# Fitting a nanobody to a DUF3806 domain

The site on this DUF3806 domain-containing protein posed a problem of mixed chemistry. Greasy side chains lay among charged ones, beside a strand with backbone hydrogen bonds to offer, so a binder had to cover the nonpolar surface without stranding the polar groups around it.

The target sequence: MQDLERLQTIIDSTQIPVTSTQELQSLGIVFGKVFVNETPDYDWWVIEDEYGKDACVRYKETTLLIFPQTMLSKRIEDGEHVDVPDFFQVLKQDLERVKNENYANA

The starting nanobody: QVQLVESGGGMVQPGGSLRLSCAASGYTFSDYYMSWVRRAPGKGPEWVSTISDDGSDTDYADSVKGRFTISRDNAKNTLYLQMNSLKPEDTALYYCAKAVTGDPYMGADWGQGTQVTVSS

Every structure and outcome here was computed, and none was measured. Residues are numbered sequentially along each chain rather than by an antibody scheme. Each variant was compared with the parent sequence, meaning the best design up to that point.

## CDR3 and the target's helices

The first variant paired Y32F with Y105K, and the prediction suggested poorer binding. In the parent sequence, Y32 in CDR1 hydrogen-bonded to target E101, while Y105 in CDR3 lay against target F67, T70, M71 and K74. The variant could not be placed reliably. Lysine may have been a poor match for those mostly nonpolar contacts, but neither change was tested alone.

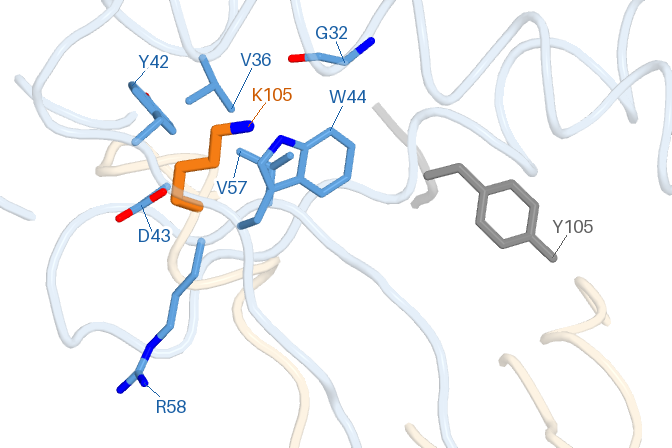
Y105K laid onto the earlier design's pose near target V36, Y42, W44 and R58, with the old side chain gray, the new one orange and target residues blue. Dashes in these pictures mark polar contacts in a single prediction; the text follows the consensus of the predictions, so the two can differ.

The Y105F variant was predicted to gain affinity. Phenylalanine kept the backbone hydrogen bond to target F67 and the packing against F67, T70 and M71, giving up only K74. Elsewhere, binder Y32 gained a hydrogen bond to target N102 as binder V2 lost touch with it. The ring apparently suited this patch better without its hydroxyl, and F105 was carried forward.

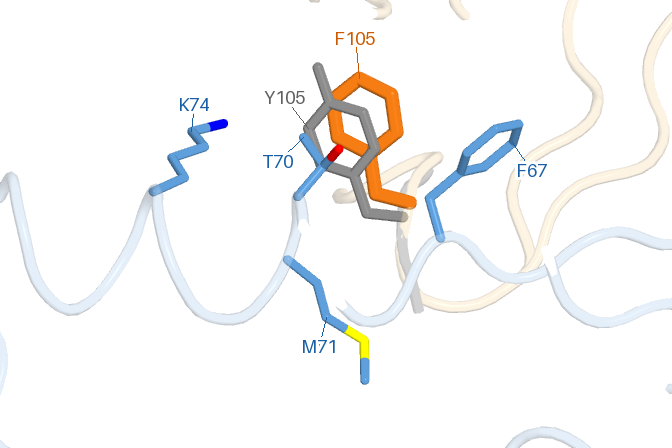
Y105F beside target F67, T70, M71 and K74.

What T101G and M106Y did together was boost predicted binding. Glycine gave up the threonine's contact with target D94. At binder position 106, tyrosine kept methionine's packing against target M71, F87 and L91, traded R75 for D94, and added hydrogen bonds to D94 and the L91 backbone. A ring with a polar tip plausibly suited this mixed pocket, though the credit could not be divided. Both changes entered the parent sequence.

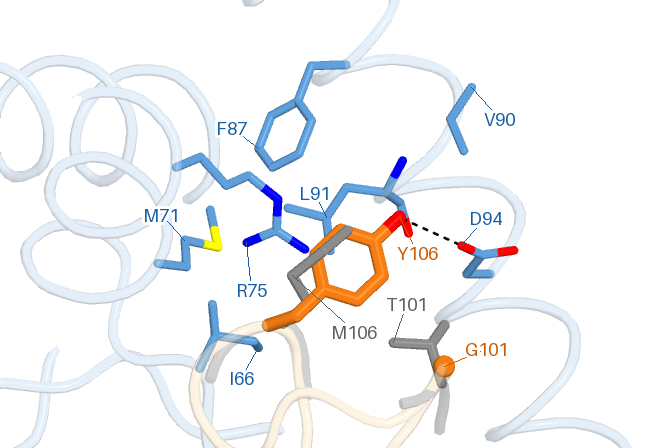
M106Y and T101G with target M71, R75, F87, L91 and D94.

## The neighboring loops and the pocket at target F87

Set against the parent sequence, D53S came out about equivalent in predicted binding. Neither aspartate nor serine at this CDR2 position made lasting contact with the target, and D53 stayed.

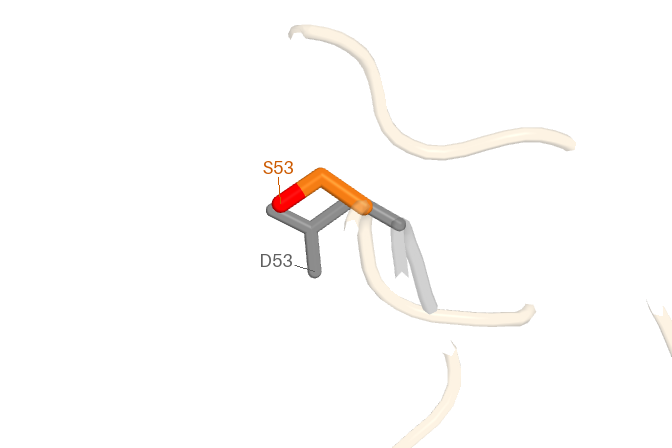
D53S, with no target residue close enough to be drawn.

With G26S and Y106M in place, the nanobody was modelled as binding more loosely. Position 26 in CDR1 only grazed target N102 either way. Methionine still touched target M71, F87 and L91, but lost the hydrogen bonds to D94 and the L91 backbone. That seemed the likelier cause, although G26S could have contributed. Neither change was kept.

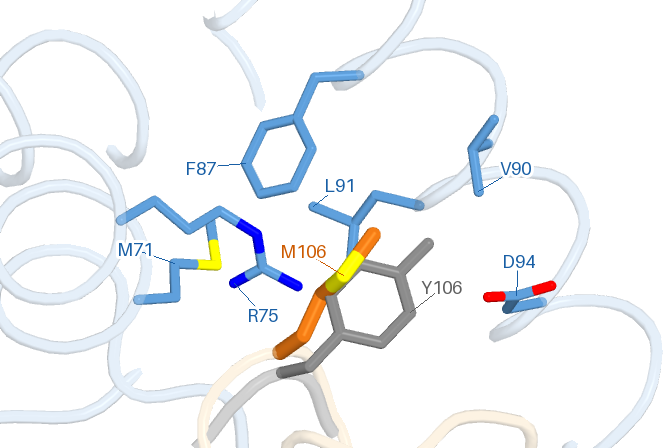
Y106M among target M71, F87, L91 and D94.

## CDR3 along the target's strand

Modelling D109Y suggested poorer binding. The binder's aspartate had hydrogen-bonded to target T63, Y103 and the backbone of L64. Tyrosine instead rested against target L64, V98 and N102, with a hydrogen bond to N102. The new contacts apparently did not repay the loss of that compact polar network.

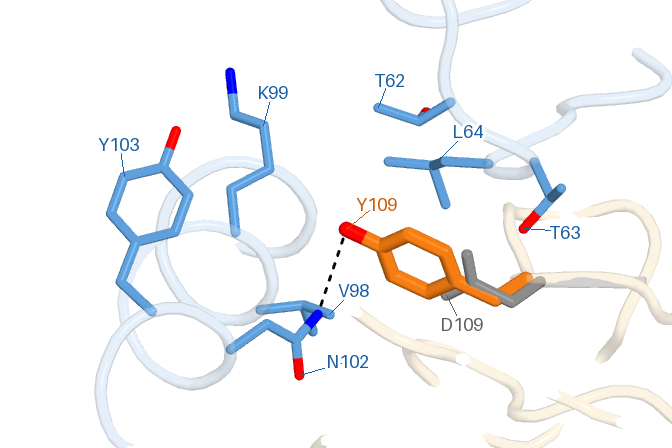
D109Y with target T63, L64, V98, N102 and Y103.

The G107F variant was expected to lose a great deal of affinity. The binder's glycine had only brushed target L64, L65, I66 and L95, and with phenylalanine no dependable complex emerged. Binder F105 and A108, on either side, made backbone hydrogen bonds to the target, so the loop probably ran too close to leave room for a ring.

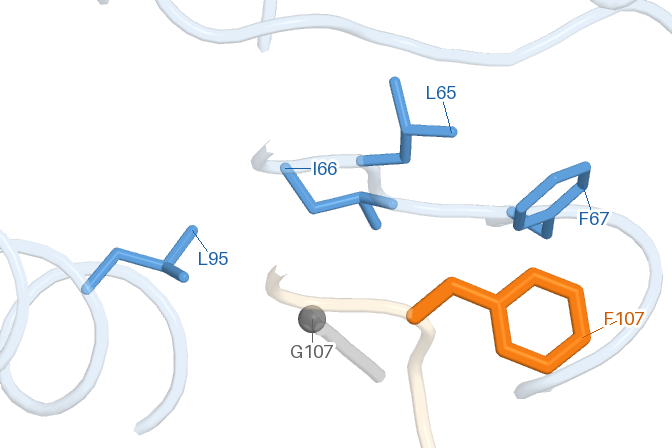
G107F laid onto the earlier design's pose, beside target L65, I66, F67 and L95.

The effect of Y27H with G107R was to reduce predicted binding sharply. Y27 in CDR1 had made only glancing contact with target N102, and the variant's placement was uncertain. A long, charged arginine facing target L65 and I66 was the natural suspect after G107F, though this pair did not isolate it.

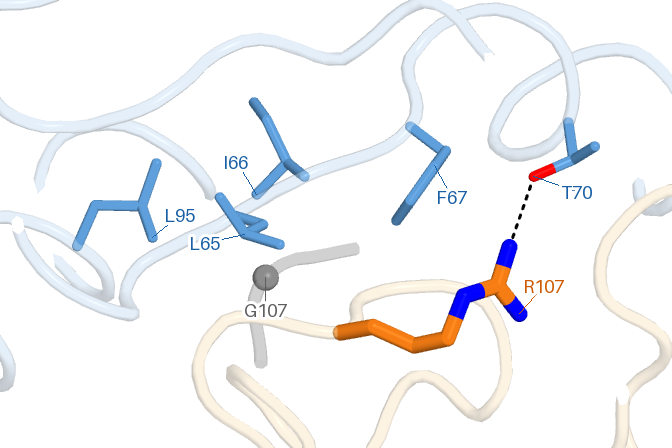
G107R near target L65, I66, F67, T70 and L95.

## Packing and polar contacts across CDR3

Y106T ranked far below the parent sequence in predicted binding. Threonine still touched target M71 and F87, but lost the packing and hydrogen bonds at L91 and D94. It had a hydroxyl, as tyrosine did, but presumably lacked the reach to use it.

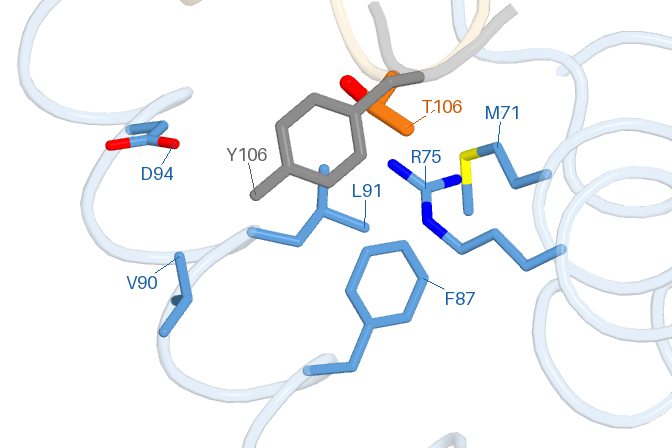
Y106T with target M71, F87, L91 and D94.

Once V100E and F105Y were introduced, the nanobody was predicted to bind far more loosely. Binder V100 had rested on target D94 and V98, and F105 on target F67, T70 and M71. The variant gave no trustworthy arrangement to compare. Tyrosine at 105 had earlier been less favorable yet compatible with a defined complex, so placing glutamate beside the acidic D94 may have added much of the damage.

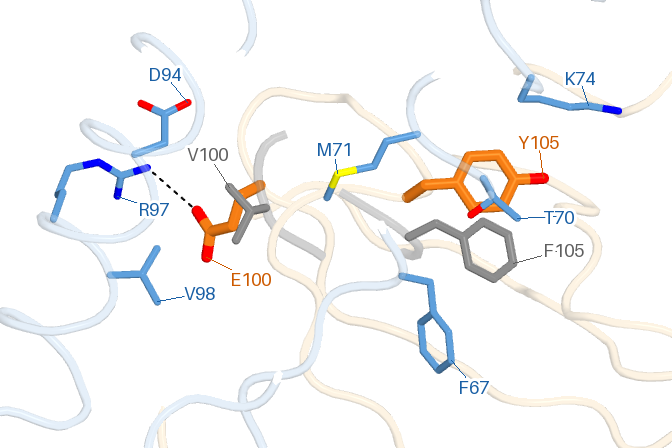
F105Y and V100E with target F67, T70, M71, D94, R97 and V98.

The calculation for D109S pointed to weaker binding. Serine stayed in contact with target T63 and kept the hydrogen bond to Y103, but lost those to T63 and the L64 backbone. With a larger and a smaller replacement both falling short, the carboxylate's bonding pattern appeared to be what mattered.

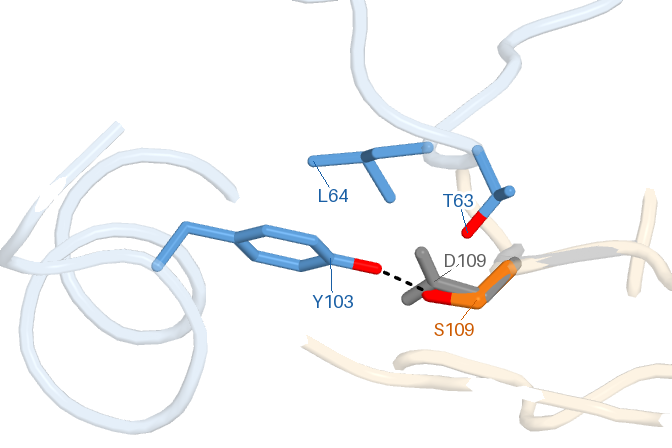
D109S beside target T63, L64 and Y103.

## The base of CDR3 and the CDR2 loop

The A99L variant was predicted to gain affinity. Neither residue at this CDR3 position held a steady contact with the target, so direct contacts did not explain the result. Neighboring V100 did gain packing against target L95, hinting that leucine helped shape the loop. L99 joined the parent sequence.

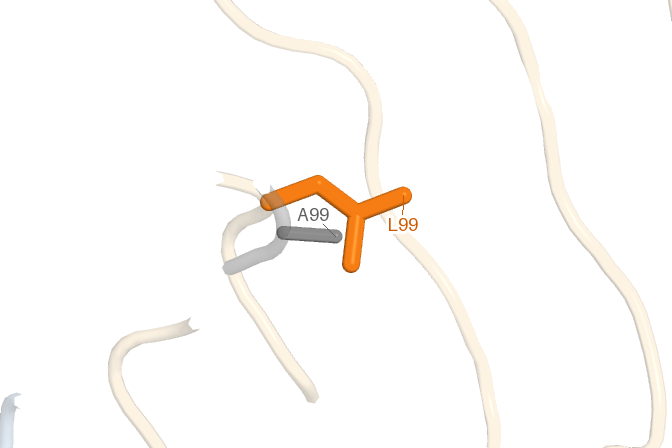
A99L, with no target residue near enough to appear.

What D53S did in this new background was leave predicted binding about where it was. The position again had no stable partner on the target, and the aspartate was retained.

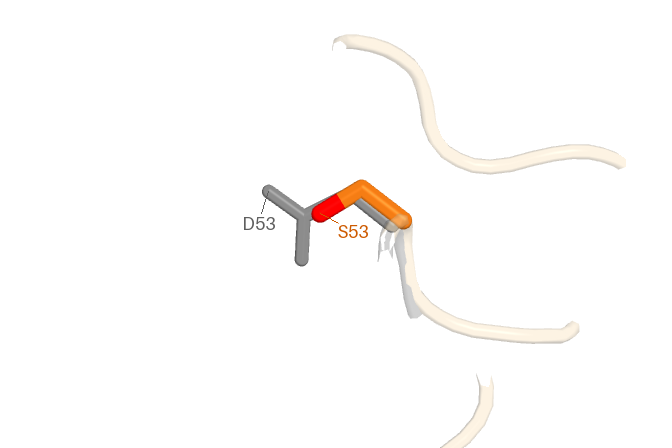
D53S, with no target residue within drawing distance.

## Where CDR1 and CDR3 meet the target

Compared with the parent sequence, G107S was computed to bind far worse. Glycine had lightly touched target L65 and I66, and the serine variant could not be positioned with confidence. Since even this small side chain fared badly, the position probably needed either the clearance or the backbone flexibility of glycine.

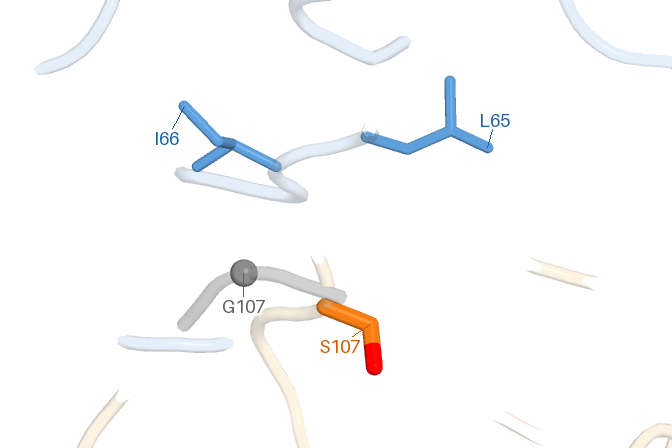
G107S laid onto the earlier design's pose, next to target L65 and I66.

With Y32N in place, the nanobody was expected to bind much as before. The CDR1 tyrosine's hydrogen bonds to target E101 and N102 disappeared, and asparagine made no lasting replacement. Such bonds may be worth little where water can satisfy the same groups. The parent sequence kept Y32.

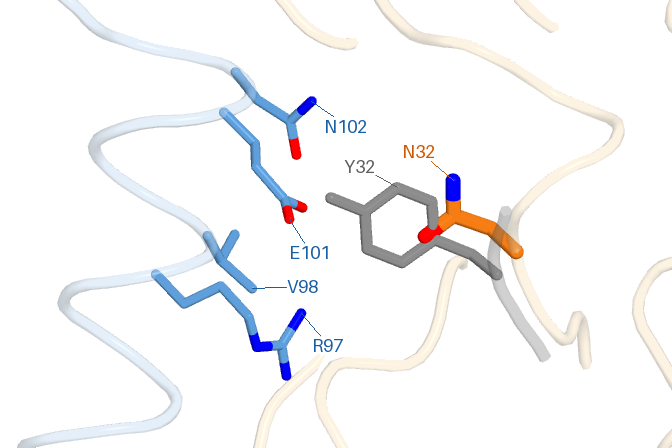
Y32N with target R97, V98, E101 and N102.

Modelling V100K suggested much poorer binding. Lysine retained contact with target L95 and V98, but lost valine's packing on D94 and its backbone hydrogen bond to R97. No salt bridge to D94 appeared. Taken with the glutamate-containing variant, this suggested that a compact nonpolar residue fitted better than a long one of either charge.

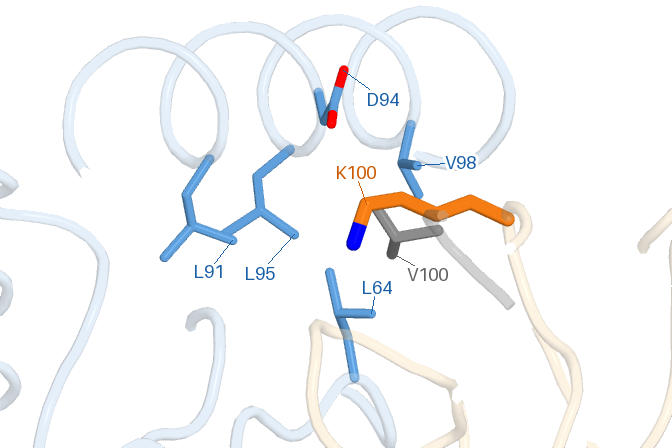
V100K among target L64, L91, D94, L95 and V98.

The Y106L variant was predicted to suffer a large loss of affinity. Leucine touched target M71 and F87, whereas tyrosine had packed against F87, L91 and D94 and hydrogen-bonded to D94 and the L91 backbone. Like methionine and threonine, it seemingly could not supply both reach and a polar tip.

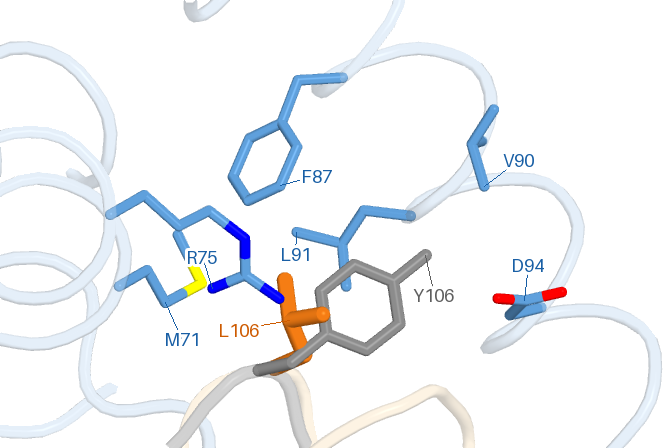
Y106L with target M71, F87, L91 and D94.

## The whole interface

The best design carried A99L, T101G, Y105F and M106Y. Its interface was modelled with confidence, and its predicted binding was far better than that of the starting nanobody.

Its sequence: QVQLVESGGGMVQPGGSLRLSCAASGYTFSDYYMSWVRRAPGKGPEWVSTISDDGSDTDYADSVKGRFTISRDNAKNTLYLQMNSLKPEDTALYYCAKLVGGDPFYGADWGQGTQVTVSS

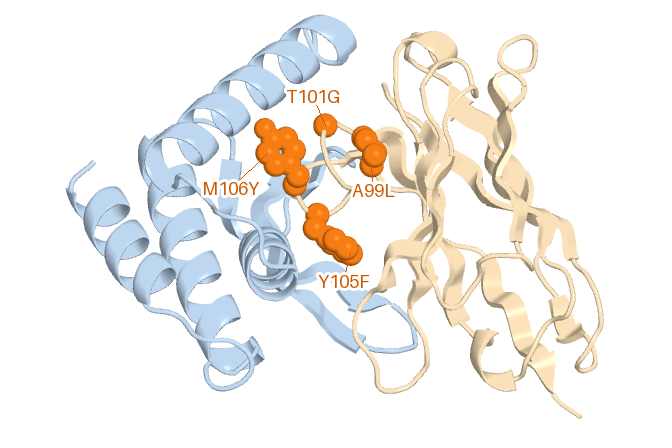
The final complex, with the target pale blue, the binder pale orange and the side chains that differ from the start as orange spheres.

The predictions favored a CDR3 lying close along the target, with backbone hydrogen bonds from binder F105, A108 and the adjoining framework W110 to target F67, L65 and T63. Salt bridges from binder R39 to target D49 and D54, and from binder D103 to target R75, also featured, though those residues were never varied. Binder positions 32 and 53 tolerated the single changes tried.

For side chains, the predictions favored compact, nonpolar valine at 100, with leucine at 99 as likely indirect support. They preferred phenylalanine at 105, tyrosine at 106 to span target F87, L91 and D94, glycine at 107, and aspartate at 109 to link target T63, L64 and Y103. The things to avoid were long charged residues at 100, residues lacking tyrosine's reach and hydroxyl at 106, any side chain at 107, and loss of the carboxylate at 109.